Client: The target is a BssS family protein from Pantoea: MNEFNRFTFYPVTGWHIGPLSDHQALVLQFGYVDPDAPDEQALQESRFFGLTLEMARVLVNHLSEQIARAEQETGNVTKQ

The starting minibinder is: SEEQRRLERRYFELMRRMQRFLMREQRRFGVIPTFPYDPEEALEEGGEILTEAEFFARQARQYFRGMRRLFRQYVREHPEDWRELKEVHRRLQ

Structure prediction before any mutation:
């Protein structure tokens, strides 16, 4: 029960995305920083993640919704 | 706790600075995700044709090699930010 005190996430610093044409899918790999690693190994690469084009489109839409929500909350506080 | 929330805000600020640096430098130096499979580029490696997946993996390695160079630049140019980000991360664990 320490979900809020187990604050383990890593800054994403980049990504590589490419299609697998024969499978109507994308492959995605994140680059991220692990601050606990030695400096020479702090920038790390995730596993390859595969998404069908349908799932990728769903992900894009969900990201857009959450970005809009976050910007609305910031904009409402700042402009009100 | 108040200390925890303060550390979280600082961590996100340091993360934002690092990400802005890296985004700017990768555009400036052309460290850009590579394009889809190209059989002509896949042919040149000792006569063996890479599969689309192998080609993707090779290009991903090339991209992240570039990103690692930019991260070393970040550490070199902003050592105080990097040191603090590590410290705040440790305290949040």
């Amino acid at each position: 029960m320490n979900e809020f005190n187990r604050f383990t996430f890593y800054p994403v610093t980049g990504w590589h995305i490419g299609p697998l044409s024969d499978h109507q899918a994308l492959v995605l790999q994140f680059g991220y920083v692990d601050p606990d690693a030695p400096d020479e190994q702090a920038l790390q690469e995730s596993r390859f993640f595969g998404l069908t084009l349908e799932m990728a489109r769903v992900l894009v839409n969900h990201l857009s919704e959450q970005i809009a929500r976050a910007e609305q909350e910031t904009g409402n506080v700042t402009k009100q | 706790s108040e200390e925890q929330r303060r550390l979280e805000r600082r961590y996100f600020e340091l993360m934002r600075r690092m990400q802005r640096f890296l985004m700017r430098e990768q555009r400036r130096f052309g460290v850009i995700p590579t394009f889809p499979y190209d059989p002509e580029e896949a042919l040149e490696e000792g006569g063996e044709i890479l599969t689309e997946a192998e080609f993707f993996a090779r290009q991903a390695r090339q991209y992240f090699r570039g990103m690692r160079r930019l991260f070393r630049q970040y550490v070199r140019e902003h050592p105080e930010d990097w040191r603090e980000l590590k410290e705040v991360h440790r305290r949040l664990q």

Where do they meet?

Consultant: The site covers target strands spanning T13 to L20 and V27 to V33, along with L43 and E45, and loop residues such as F7, Y10, P35, D36 and F48. The binder's first helix lies along the target's N-terminal stretch, its second crosses the strands, and its third reaches the loops. Every structure and effect on binding here is a computed, presumably reasonable guess, not a measurement.

Client: What does the first trial, L22V/A60L/F64Q/L92M, do to the binder?

Consultant: The modelled interaction gets weaker, so the start remains the running best. Binder F64 originally covers target W15, Q29, F30, G31 and E45, while A60 sits against target H16, L22 against T13 and L92 against F7. The variant has no reliable placement, so its contacts cannot tell us which edit matters.

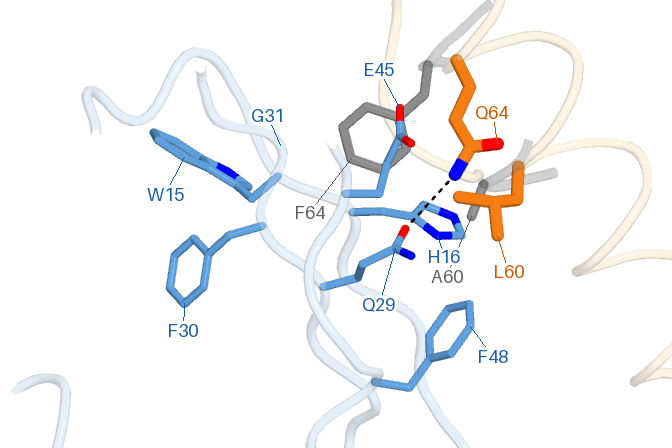
F64Q and A60L near target W15, H16, Q29 and E45, with old side chains gray, new ones orange and target residues blue. Here and below, any dashes link polar atoms that lie close in one sampled model; some don't hold up in repeat predictions, and the text doesn't count them.

Client: And E52R/A53D/F56Y/F64H?

Consultant: The predicted effect is negative. R52 trades hydrogen bonds with target S21 for a salt bridge to D22 and a bond to H23, while D53 makes no lasting contact. Y56 shifts from target H16, I17, V27 and F48 toward P19 and L20. H64 hydrogen-bonds to target Q29 but leaves W15, F30 and G31. The new polar contacts may not repay the lost packing.

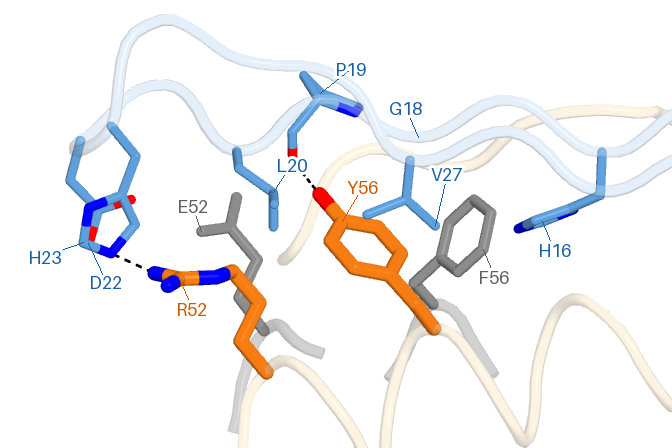
F56Y and E52R with target H16, P19, L20, D22 and H23.

Client: How about A60Y/F64Y/K86H/H89Y?

Consultant: The modelled interaction becomes much weaker, and the binder's position is uncertain. The edits put a large ring beside target H16, add a hydroxyl to the ring over G31, remove the lysine paired with D39, and replace the histidine bonded to D36. Crowding is plausible, but no edit can be singled out.

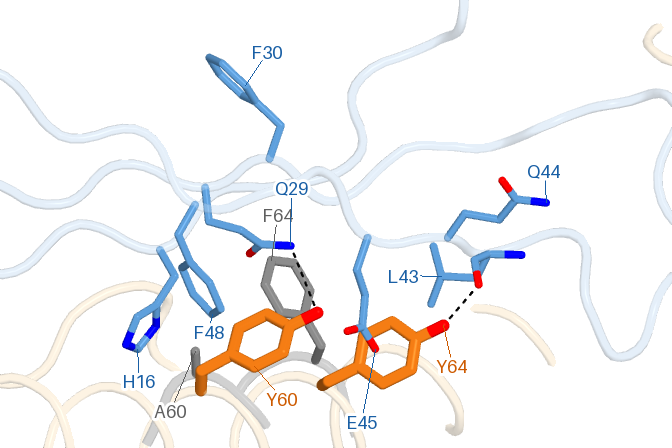
F64Y and A60Y with target H16, Q29, F30, E45 and F48.

Client: What does F71Y do alone?

Consultant: The predicted effect is neutral, and F71 stays. This second-helix ring rests against target V33, A42 and L43. Tyrosine keeps L43 and hydrogen-bonds to the target's D39 backbone, but loses V33 and A42, apparently an even trade.

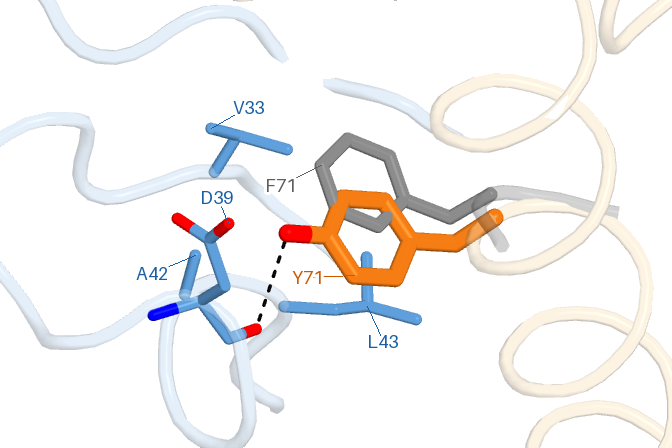
F71Y with target V33, D39, A42 and L43.

Client: What happens with F56M/A60Q/R68G/F71A?

Consultant: The predicted effect is strongly negative, with no dependable bound arrangement. The second helix gives up the ring over target H16 to G18, the ring against V33, and the arginine paired with E45, while the residue facing H16 grows. Glycine can also destabilize a helix, so several causes are possible.

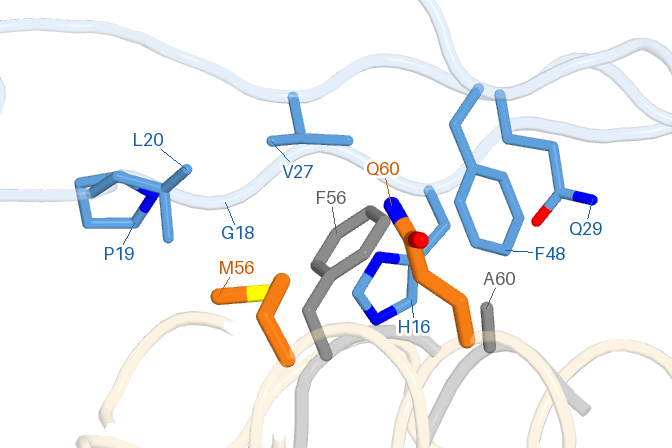
F56M and A60Q with target H16, G18, V27, Q29 and F48.

Client: And Q4R?

Consultant: The modelled interaction gets stronger, making this the running best. Near the start of the first helix, glutamine only grazes target F4, whereas arginine hydrogen-bonds to the target's N5 backbone. Its longer reach probably helps. Binder Q26 also gains a bond to the target's T13 backbone, so the benefit may not be entirely local.

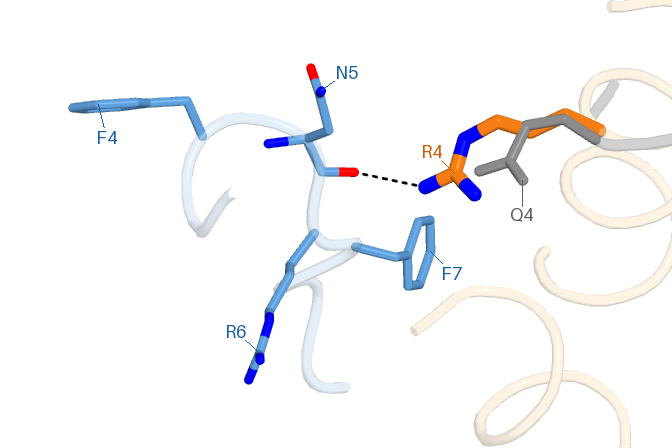
Q4R with target F4, N5, R6 and F7.

Client: With R4 in place, what about A57L?

Consultant: The modelled interaction is essentially unchanged, so A57 stays. Both side chains touch target F48 from the second helix, and the larger one finds no additional partner.

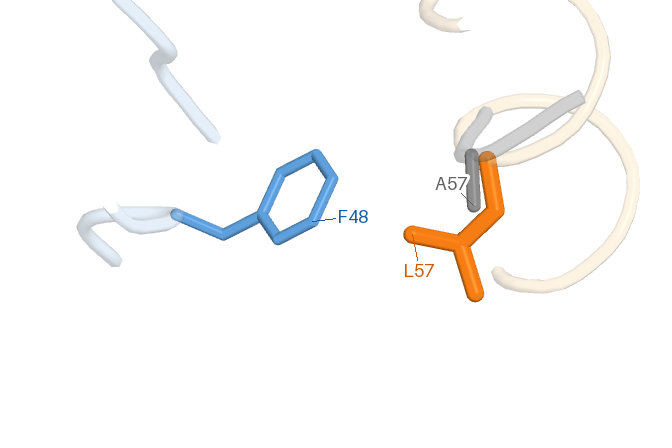
A57L with target F48.

Client: What comes of A60S/H89F?

Consultant: The predicted effect is positive, and both edits join the running best. S60 stays against target H16, adds F48 and hydrogen-bonds to Q29, offering a polar group with little extra bulk. In the third helix, F89 gives up histidine's hydrogen bond to target D36 but lies against F7, Y10, P35 and D36. A nonpolar ring should suit those aromatics and the proline, though this trial cannot divide the credit.

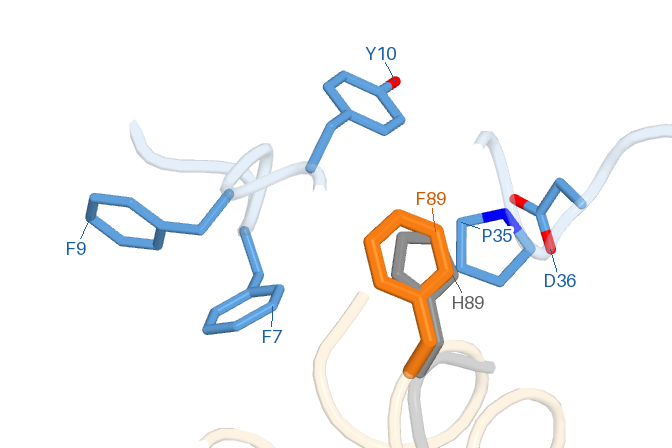
H89F with target F7, F9, Y10, P35 and D36.

Client: How does Y11M/F89M fare?

Consultant: It weakens the modelled interaction. In the running best, binder Y11 touches target F7 and P11 and hydrogen-bonds to the F9 backbone; methionine only touches F9. M89 keeps target Y10 and P35 and adds P11, but loses F7 and D36. Binder L92 and Q93 also leave target F7, suggesting that the rings help organize this corner.

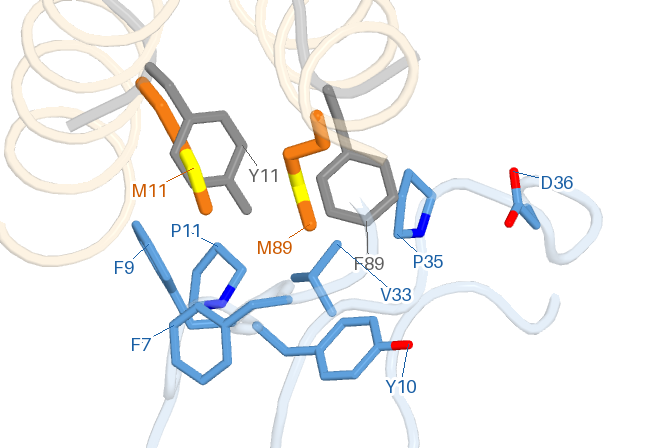
F89M and Y11M with target F7, F9, Y10, P11 and P35.

Client: And Q26T/E52T/S60H/F89R?

Consultant: The modelled interaction is far weaker. The threonines lose the bonds to target T13 and S21. H60 still bonds to target Q29, while R89 gains a salt bridge to D36 and a bond to the F9 backbone but leaves F7. Binder F56 also slips off target I17 and G18. The added polar contacts apparently do not cover these losses.

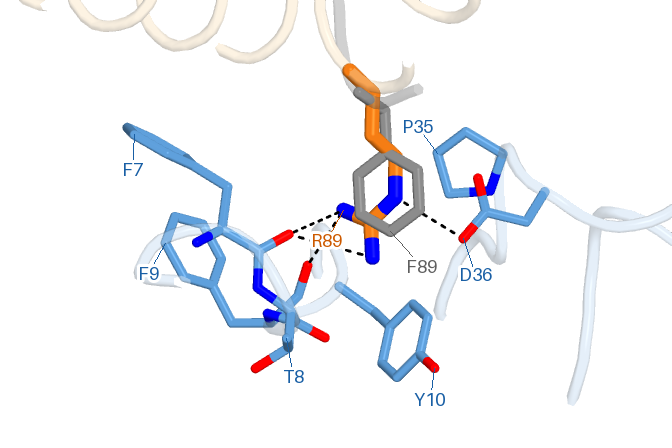
F89R with target F7, T8, F9, Y10, P35 and D36.

Client: What about Q26H/E52D/F56Y/F64V?

Consultant: Here the predicted effect is negative. H26 loses target T13, and the shorter D52 loses S21. Y56 keeps most of its neighbours and bonds to the target's P19 backbone. V64, however, retains only target E45 from the broad patch that phenylalanine covers, and binder Y63 leaves target W15 and H16. That uncovered strand surface is a plausible cause.

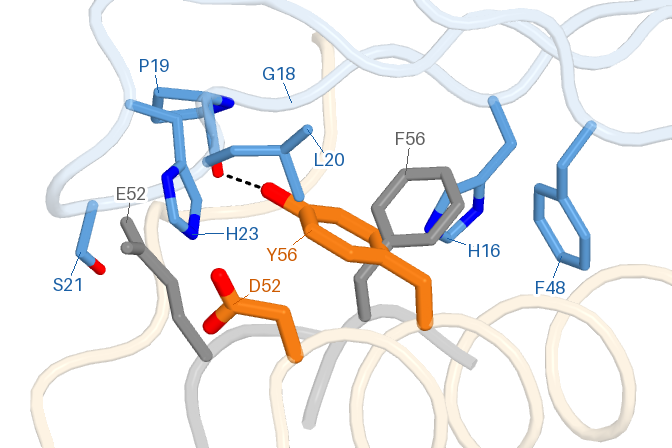
F56Y and E52D with target H16, G18, P19, L20 and S21.

Client: What does A53I do?

Consultant: It leaves the modelled interaction about the same and is not carried forward. Isoleucine settles against target L20, which alanine only brushes. Neighbouring binder E52 shifts toward target D22 and loses its bond to the S21 side chain, perhaps offsetting the extra packing.

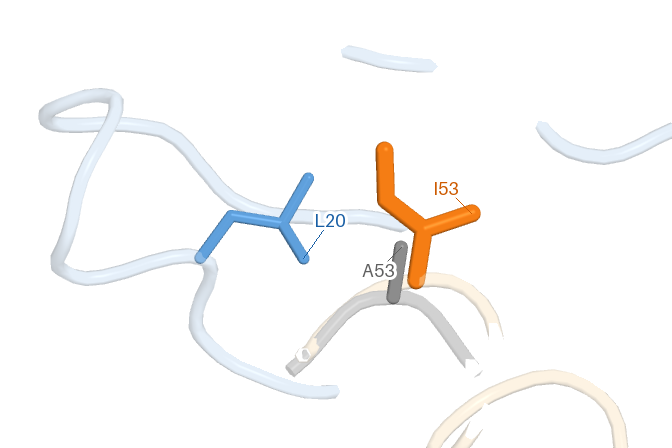
A53I with target L20.

Client: And M18V/E52S?

Consultant: The predicted effect is negligible, so neither is kept. In the first helix, V18 loses target V33 and scarcely reaches P11. S52 replaces glutamate's contacts with target L20 and S21 by a hydrogen bond to D22. Either both positions are tolerant or the edits offset each other.

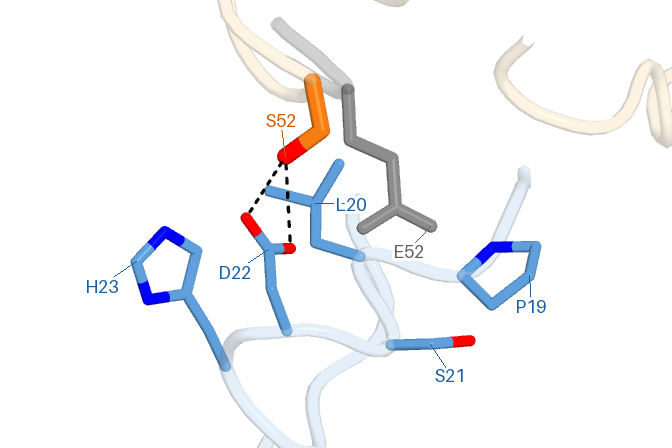
E52S with target L20, S21 and D22.

Client: What about F89L?

Consultant: The modelled interaction weakens sharply. Leucine still touches target F7 and P35 but loses Y10 and D36, and binder Q93 loses its bond to the target's F7 backbone. This edit isolates the position: being hydrophobic is evidently not enough, and phenylalanine's broad, flat ring probably bridges the two target loops better.

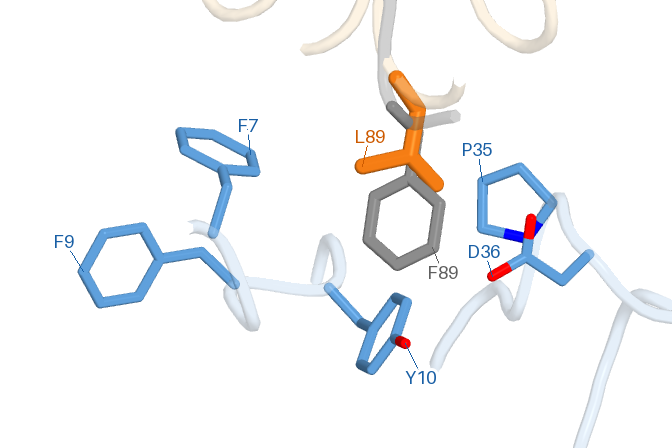
F89L with target F7, F9, Y10, P35 and D36.

Client: How does S60E/Y63H turn out?

Consultant: Its predicted effect is strongly negative. E60 loses serine's hydrogen bond to target Q29 and its contact with F48, and brings a negative charge close to E45. H63 bonds to the target's W15 backbone and keeps H16, but no longer lies against W15. Charge repulsion and lost aromatic packing could both contribute.

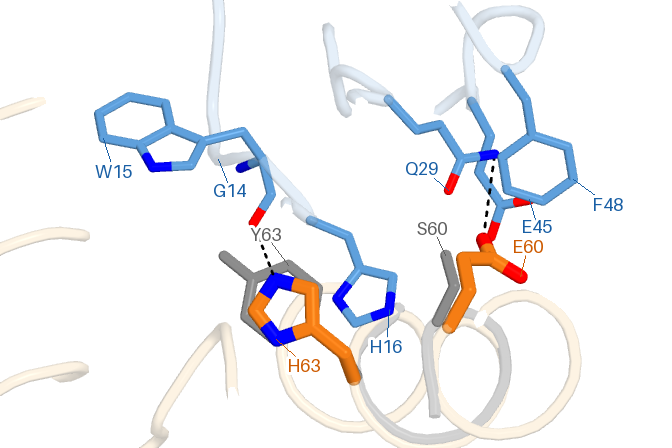
S60E and Y63H with target W15, H16, Q29, E45 and F48.

Client: And R4E/Q26E/A53L/Y63R?

Consultant: The modelled interaction gets weaker. R4 only skims target F7 in the running best, and E4 has no lasting partner. E26 loses the bond to target T13, while L53 just grazes L20 and V27. R63 exchanges packing against target W15 for a bond to its backbone, and binder F89 leaves target F7. The cost could be spread among these changes.

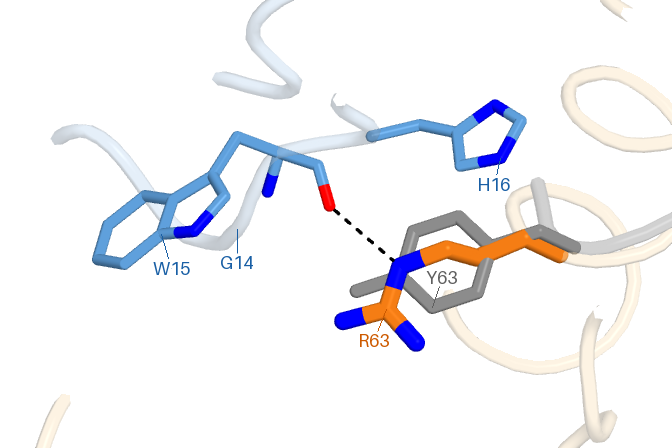
Y63R with target G14, W15 and H16.

Client: What does P36R/E40A/F55L/Q62R do?

Consultant: The predicted effect is positive, and all four enter the running best. None of these residues, in the binder's loop and second helix, holds a lasting target contact before or after. Elsewhere, binder E8 gains target F7, P33 gains W15, and E52 bonds to the D22 backbone instead of the S21 side chain, while F56 loses G18. The edits may adjust the binder's shape or charge, but the contacts do not explain the gain.

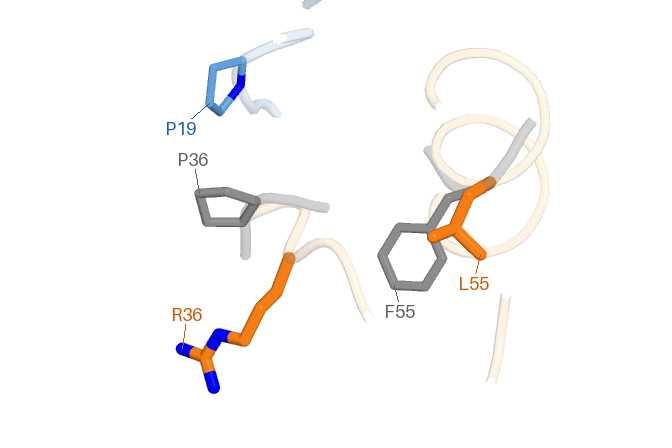
P36R and F55L with target P19.

Client: Which design is best overall?

Consultant: That one, carrying Q4R/P36R/E40A/F55L/A60S/Q62R/H89F. Its modelled interaction is much stronger than the start's, and its interface is predicted with confidence. Its sequence is: SEERRRLERRYFELMRRMQRFLMREQRRFGVIPTFRYDPAEALEEGGEILTEAELFARQSRRYFRGMRRLFRQYVREHPEDWRELKEVFRRLQ

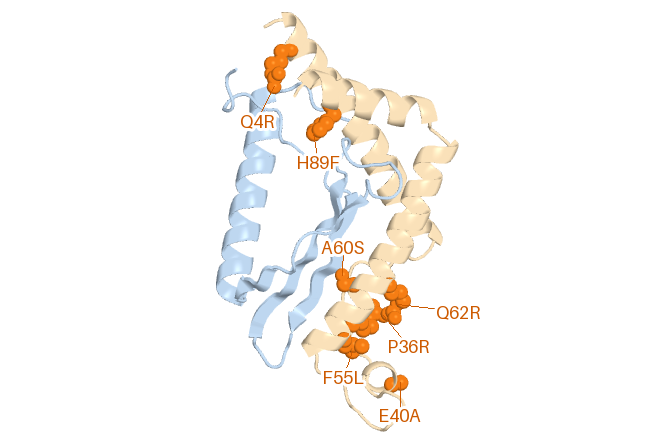
The whole final complex, with the target pale blue, the binder pale orange and side chains that differ from the start as orange spheres.

Client: So what does this target want from a binder?

Consultant: The predictions favor aromatic coverage of its strands and loops. The clearest case is phenylalanine at binder 89, spanning target F7, Y10, P35 and D36, where leucine falls far short. Binder Y11 and F12 also lie against target F7, and arginine at 4 is favored over glutamine near target N5.

Across the strands, the predictions favor keeping binder F56 against target H16, V27 and F48, Y63 against W15, and F64 over Q29 to G31. Binder 60 seems to suit a small side chain, such as serine bonded to target Q29. Every trial that replaces those rings or puts something larger than serine at 60 has a negative predicted effect, though always with other edits present.

The final model also has backbone hydrogen bonds from binder P33 and F35 to target I17, salt bridges from binder R68 to target E45 and from K86 to D39, and binder W82 against target V33 and A42. Their individual worth is untested.

Binder 53 and 57 accept larger aliphatic side chains, and 71 accepts tyrosine, without predicted gain. The predictions argue for avoiding bulk or an acid at 60, and against giving up broad ring contacts for a new hydrogen bond or salt bridge.